# Antibody Fv design against the TrkA RCK C-terminal domain

The starting design is an antibody Fv that sits across a helix and an adjacent acidic loop of its target, the RCK C-terminal domain of Trk system potassium uptake protein TrkA homolog 2 from Methanosarcina mazei.

Target: IDAEMFAGGKVQMMEFAIRPDNRLVGKRMQDIELEDCCIVSAIFRNNDIIIPHGDDFIKANDHMVVVGKPRAMADLENVFGN

Starting design: VH: QVQLQESGPGLVKPSETLSLTCTVSGFEYSYGRMHWVRQAPGKGLEWLGVIFSPSDTEYNTPFTSRLTISVDTSKNQFSLKLSSVTAADTAVYYCARERFVLMRHWGQGTLVTVSS VL: EIVLTQSPDFQSVTPKEKVTITCRASQSVGDDLHWYQQKPDQSPKLLIKHASKLHSGIPSRFSGSGSGTDFTLTINSLEAEDAATYYCQQDDDELDTFGQGTKLEIK

Modelled complex:
């Protein structure tokens, strides 16, 4: 996980590597349960950058770039980290 | 599904320490931010504090000298200790679990009465 | 510290009528204001999130509006089961606060 702080510490950008056995592999972006506090802003895949849309699928070894409130970090780890 | 249960003595004498435990079940990876909120009889909700990790706690300002919130991650138990209690501390005490900034899961609450 | 002031403190209301409850913040909270419902002898229940978004399972007669410092919770056709106390709550920083509550009773 890699993280950056913005807006006086009110916003954090985080990167999550999706392991091949992660439960999210094969799910669509629209099916990820996130709130208005958080958004997947980009996916790094095979040296490409994807700006995700609801119909895009999560694949093994994706790196998910997530922007959100720092207090939601544990929740983001629960969604993306396993 | 996340389930929360508060427990502890229902009666505490003035000047003593109120001690409560919240037992959490139903989450798989890590606990999130856990809150304590109380409600005096006939009164509104009063936020007491939150814990994210053993070293990461935040307390409502009036309680900073009397309140300790802690966690035993091996038992999935969150504890509240409020020292030097008076009758004003009589209340229903709730634990609540935050998910994505919102307190989405609440325990049933436990009444603590401070009386001689 | 952000103080939330609700109005009214108490209201006796007639079924099927429209009910409006307000919450004013002492400083701007953007849309980070949420509404909770607490029925007698029950734990609070999330009702409206982020000022205007209905939480899952909440009837559409409930709605929320506002941003910044002035927020409104509306029940468009009150039902008897809506007799409860309603709280606004803000999540600015790590110091959450609640409004003092608005109690609705059925006439």
């Amino acid at each position: 996980i890699d993280a950056e702080m913005f807006a006086g510490g009110k916003v954090q950008m985080m990167e999550f590597a999706i392991r091949p056995d992660n439960r999210l592999v094969g799910k669509r972006m629209q099916d990820i349960e996130l709130e208005d506090c958080c958004i997947v802003s980009a996916i790094f895949r095979n040296n490409d950058i994807i700006i995700p849309h609801g119909d895009d699928f999560i694949k093994a070894n994706d790196h998910m770039v997530v922007v959100g409130k720092p207090r939601a970090m544990a929740d983001l780890e629960n969604v993306f980290g396993n | 599904q996340v389930q929360l249960q508060e427990s502890g003595p229902g009666l505490v004498k003035p000047s003593e320490t109120l001690s409560l435990t919240c037992t959490v079940s139903g989450f798989e990876y890590s606990y999130g931010r856990m809150h304590w909120v109380r409600q005096a009889p006939g009164k509104g909700l009063e936020w007491l504090g939150v814990i994210f990790s053993p070293s990461d706690t935040e307390y409502n300002t009036p309680f900073t000298s009397r309140l300790t919130i802690s966690v035993d991650t091996s038992k999935n138990q969150f504890s509240l200790k409020l020292s030097s209690v008076t009758a004003a501390d009589t209340a229903v005490y709730y634990c609540a679990r935050e998910r994505f900034v919102l307190m989405r899961h609440w325990g049933q609450g436990t009444l603590v009465t401070v009386s001689s | 510290e952000i103080v939330l002031t609700q109005s009214p403190d108490f209201q006796s209301v007639t079924p099927k009528e429209k009910v409006t409850i307000t919450c004013r913040a002492s400083q701007s909270v953007g849309d980070d204001l949420h509404w909770y419902q607490q029925k007698p002898d029950q734990s609070p229940k999330l009702l409206i999130k982020h000022a205007s978004k209905l939480h899952s399972g909440i009837p559409s007669r409930f709605s929320g509006s506002g941003s910044g410092t002035d927020f409104t919770l509306t029940i468009n056709s009150l039902e008897a089961e809506d007799a409860a106390t309603y709280y606004c709550q803000q999540d600015d920083d790590e110091l959450d606060t609640f409004g003092q509550g608005t109690k609705l009773e059925i006439k």

Binder residues carry H: or L: for the heavy or light chain, and target residues have no prefix. Numbering is sequential along each chain. All structures and binding changes here are computed predictions, not observations.

R71, on the helix, forms salt bridges with H:E98 and L:D96 and lies close to the positive H:R33. H:F100 rests between helix and loop, while H:Y29 and H:S30 meet N78. On the loop, E35 pairs with H:R104 and L:K49, and D36 with L:K53. Each candidate is compared with the baseline, the best design so far.

1. L:E94F, in CDR-L3, is predicted to impair binding. The glutamate only grazes R71, and with phenylalanine the model cannot place the binder reliably. Losing a negative charge near R71 may matter, but there is no dependable structure to check this against. The starting design remains the baseline.

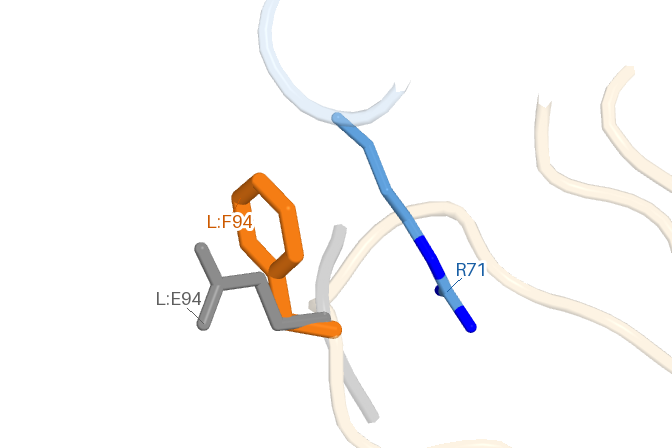
L:E94F near R71, with the old side chain in gray, the new one in orange and the target in blue. In every panel, a dashed line is a polar contact in that particular model; only those that persist from model to model count as bonds in the text.

2. H:R99W, H:F100L and L:L95E together are predicted to improve binding. In CDR-H3, H:R99 hardly reaches D75 and V79, whereas tryptophan lies against both. H:L100 covers less of the target than phenylalanine but keeps C37, L76 and the backbone hydrogen bond to D75. Neither residue at L:95 makes a lasting contact. Elsewhere, H:Y29 gains V79, H:V101 gains A72, and H:E28 forms a backbone hydrogen bond with R23. Better nonpolar coverage of the helix is a plausible cause, though no single mutation can be credited. All three enter the baseline.

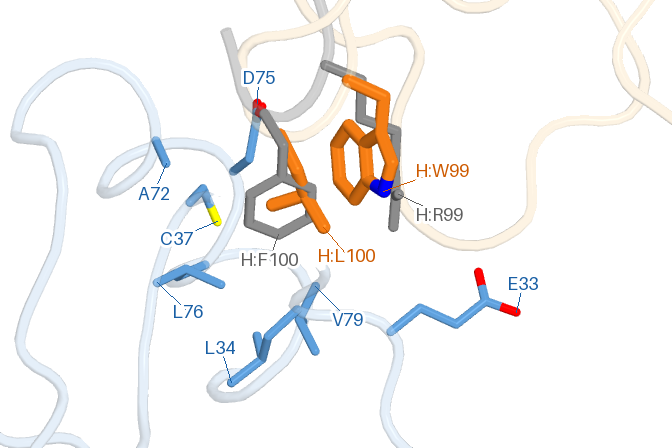
H:R99W and H:F100L with L34, C37, D75, L76 and V79.

3. H:Y29L is predicted to diminish binding. This CDR-H1 tyrosine spans R23, N78 and V79, and leucine holds on to none of them, probably because it is too short. New contacts from H:S30 and H:Y31 to N78 apparently do not compensate, and the tyrosine stays.

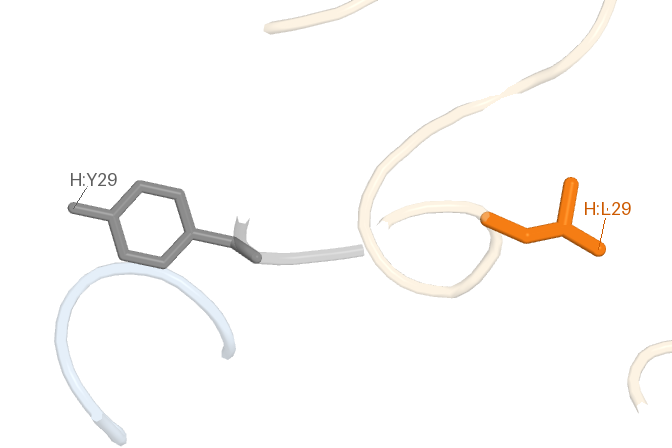
H:Y29L, with the old binder overlaid on the new pose and no target residue near enough to draw.

4. With H:E98L, the Fv is less likely to bind, by the model. The CDR-H3 glutamate lies against R71 and forms a salt bridge with it. Leucine makes no stable contact, and the binder adopts a different pose, suggesting that the charge pair helps to position the Fv. The mutation is dropped.

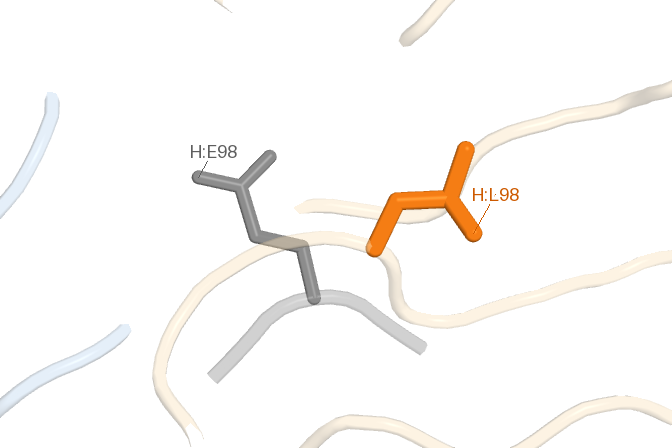
H:E98L, with the old binder superimposed on the new pose and no target residue within drawing range.

5. L:K53H leaves predicted binding about the same. Histidine gives up the CDR-L2 salt bridge to D36, while H:R33 gains one with D75. Either the lost bridge contributes little or the new one offsets it. The baseline keeps lysine.

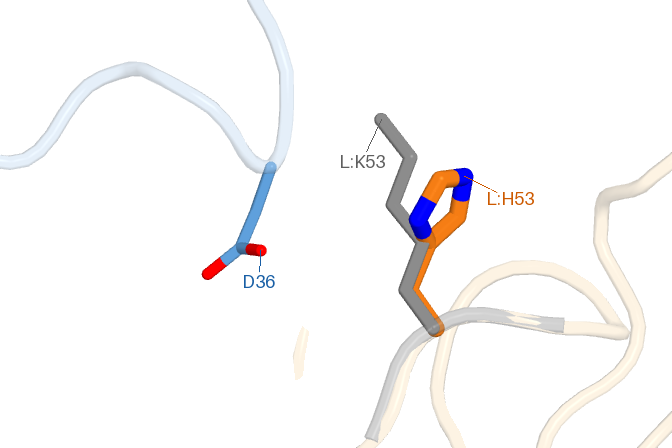
L:K53H beside D36.

6. H:V101A makes little difference to predicted binding. The CDR-H3 valine touches C37, K69, R71 and A72, whereas alanine reaches only R71. Meanwhile L:H50 settles against K69 and H:R33 pairs with D75. The valine's packing therefore seems replaceable, but the baseline is unchanged.

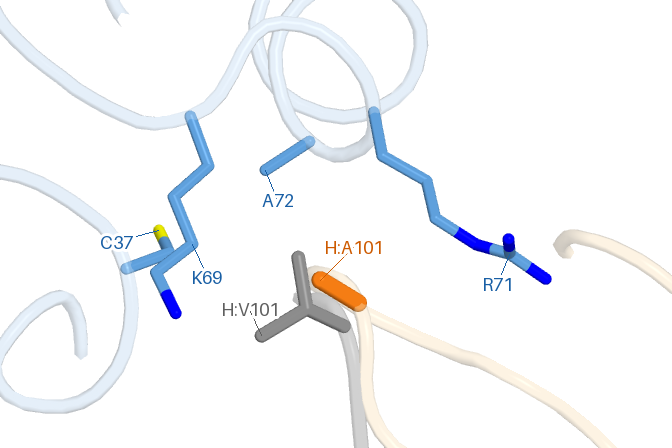
H:V101A among C37, K69, R71 and A72.

7. Combining H:Y29K, H:R33Y and L:D92Y leaves the Fv about as likely to bind, by the model. H:K29 only brushes N78, G81 and N82, in place of the tyrosine's packing, and L:Y92 loses the salt bridge to K10. H:Y33 stays against R71 without the opposing positive charge, and H:W99 and H:L100 extend their contacts. Gains and losses may cancel, but they cannot be separated here. None of the mutations is kept.

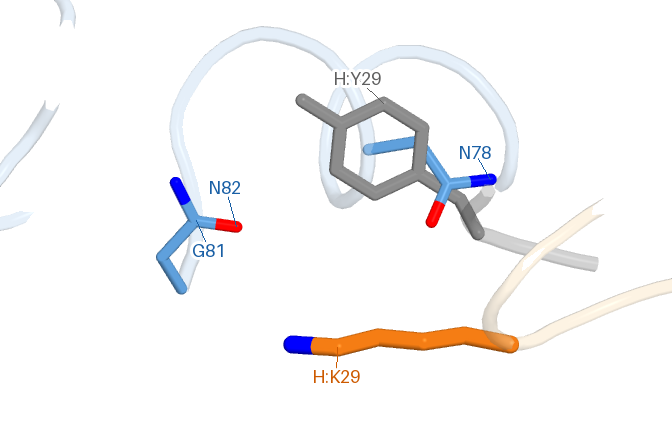
H:Y29K near N78, G81 and N82, with the old binder overlaid on the new pose.

8. L:D31E, in CDR-L1, is predicted to impair binding. Aspartate makes marginal contact with K69, and the longer glutamate has no consistent partner. The charge is the same and some packing is gained elsewhere, so the contacts do not readily explain the result. Aspartate stays.

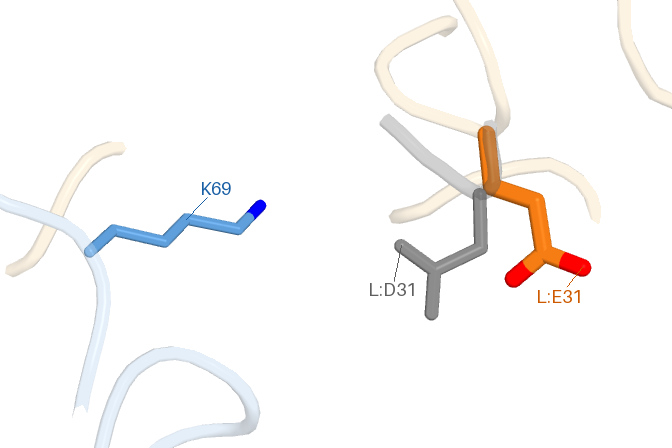
L:D31E near K69.

9. The candidate carrying H:W99Y, H:V101Q and L:K53R is less likely to bind, by the model. H:Y99 keeps D75 but loses V79, which H:Y29 also releases. H:Q101 touches only R71, and L:R53 preserves the bridge to D36. Since alanine at H:101 sheds the same contacts without penalty, uncovering V79 is a reasonable suspect, although the polar glutamine or bulkier arginine could also contribute. The baseline stands.

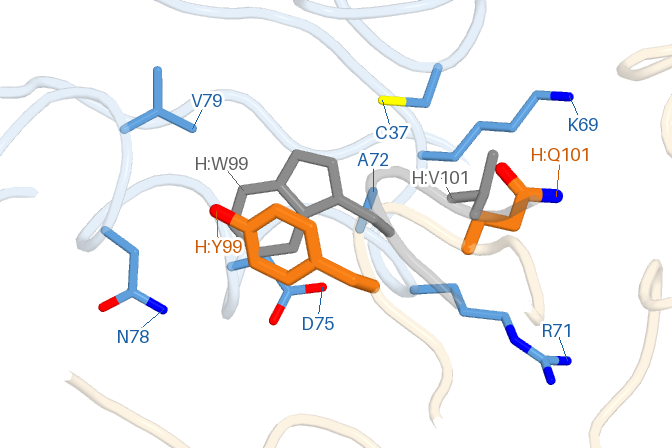
H:W99Y and H:V101Q with C37, K69, R71, A72, D75 and V79.

10. H:V101G is predicted to leave binding essentially unchanged. Glycine only skims R71, A72 and D75, and L:H50 loses its contacts with D36 and K69, while H:E28 gains a salt bridge to R23. As with alanine, the valine side chain appears dispensable, though the baseline retains it.

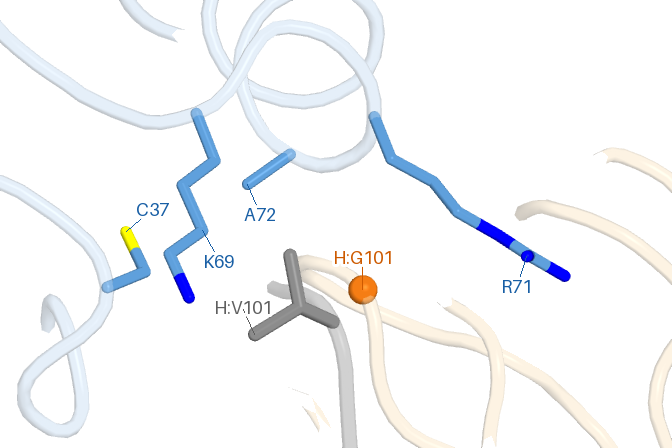
H:V101G among C37, K69, R71 and A72.

11. The framework mutation L:K49M is predicted to diminish binding. Both side chains rest against D36, but methionine brings no positive charge to the acidic loop, which may be the cost. H:V101 also slips from C37 and K69, though earlier candidates tolerate that. Lysine is retained.

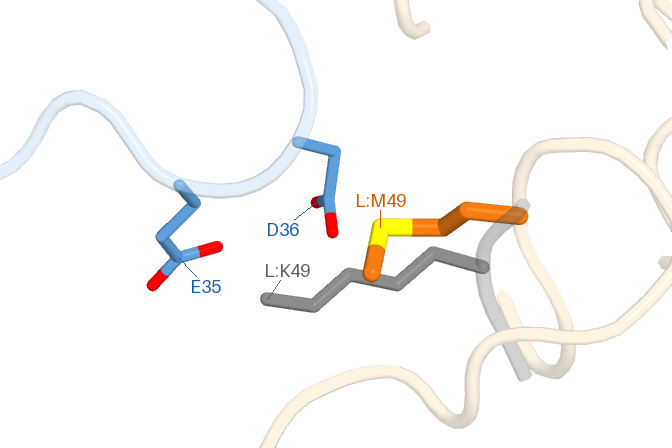
L:K49M beside E35 and D36.

12. L:D96E is predicted to impair binding. The CDR-L3 salt bridge to R71 survives, but H:L100 loses L76 and H:V101 loses R71 and A72. The extra methylene may preserve the charge pair at the expense of the neighbouring CDR-H3 fit. The mutation is not kept.

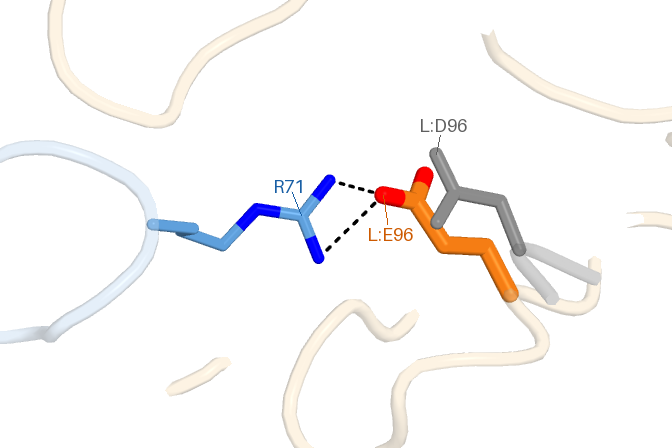
L:D96E beside R71.

13. H:R33Y alone has little effect on predicted binding. Tyrosine keeps this CDR-H1 position against R71 and removes the close approach of two positive charges, while contacts around R23 and N78 rearrange. The repulsion seems to cost little in this setting, and arginine stays in the baseline.

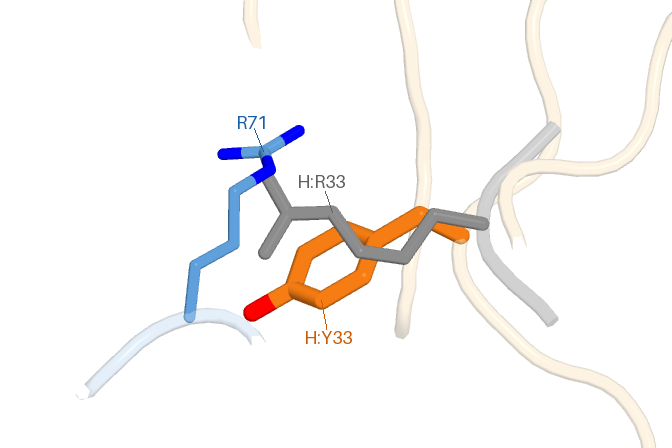
H:R33Y beside R71.

14. H:H35W is predicted to boost binding. The CDR-H1 histidine scarcely meets R71, and tryptophan has no persistent target contact, so direct contacts do not explain the gain. The larger ring may act by adjusting CDR-H3, where H:L100 now lies against D75 and H:M103 against E33. This candidate becomes the baseline.

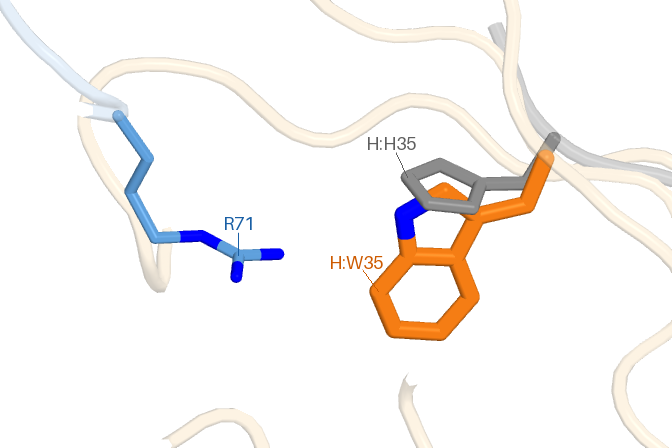
H:H35W with R71.

15. With L:D91Y, the Fv is more likely to bind, by the model. This CDR-L3 position gives up its backbone hydrogen bond to R71 but still lies against it, and an aromatic ring generally suits arginine's flat, charged end. H:R33 gains a hydrogen bond to the R71 backbone and H:F52 meets A74, so the benefit may also come from a reseating on the helix. The mutation joins the baseline.

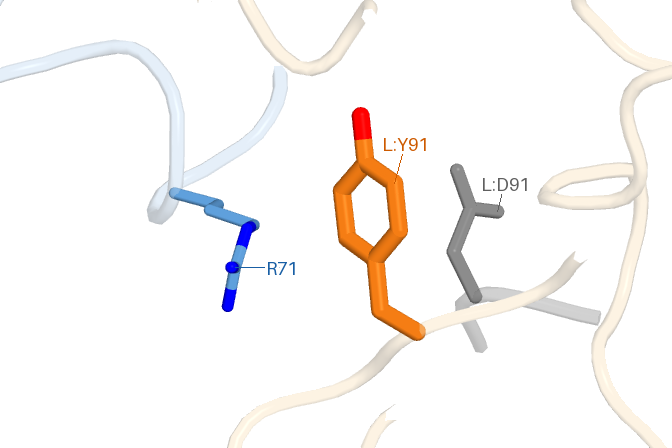
L:D91Y beside R71.

16. H:R33Y, made on this updated baseline, is predicted to impair binding severely. The arginine it replaces now hydrogen bonds to the R71 backbone, and with tyrosine the model finds no reliable pose. The same mutation is neutral in candidate 13, which suggests that the interface depends on H:R33 once H:W35 and L:Y91 are present. Arginine is kept.

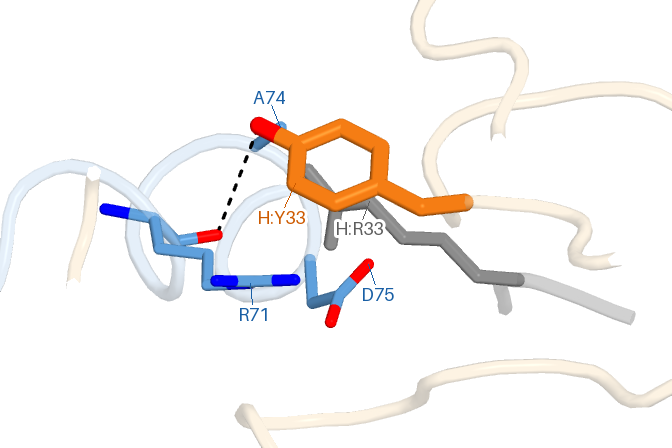
H:R33Y with R71, A74 and D75.

The best design is candidate 15, which carries H:H35W, H:R99W, H:F100L, L:D91Y and L:L95E. It is predicted to bind far better than the starting design, with moderate confidence in the modelled interface.

Final design: VH: QVQLQESGPGLVKPSETLSLTCTVSGFEYSYGRMWWVRQAPGKGLEWLGVIFSPSDTEYNTPFTSRLTISVDTSKNQFSLKLSSVTAADTAVYYCAREWLVLMRHWGQGTLVTVSS VL: EIVLTQSPDFQSVTPKEKVTITCRASQSVGDDLHWYQQKPDQSPKLLIKHASKLHSGIPSRFSGSGSGTDFTLTINSLEAEDAATYYCQQYDDEEDTFGQGTKLEIK

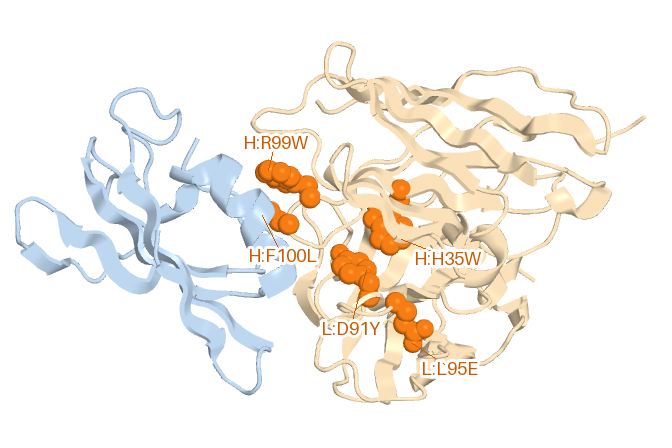
The final complex, with the target in pale blue, the binder in pale orange and the mutated side chains as orange spheres.

The predictions favor a binder organized around R71. That means glutamate at H:98 and the shorter aspartate at L:96 for salt bridges, tyrosine at L:91 for packing, and arginine at H:33 to reach the backbone. Further along the helix they favor large aromatics over V79, at H:29 and H:99, with leucine at H:100 between helix and loop, although the last two are favored only as part of a combination. Tryptophan at H:35 appears to help indirectly. Lysine is preferred at L:49, facing E35 and D36, and aspartate at L:31, facing K69.

H:101 tolerates small residues and L:53 tolerates histidine, at least in the baseline where they are tried. The predictions argue against replacing the charges at H:98, L:49 or L:94 with nonpolar side chains, lengthening the aspartates at L:31 or L:96, and putting leucine at H:29. They also caution against assuming that a neutral mutation, such as H:R33Y, stays neutral after its neighbours change.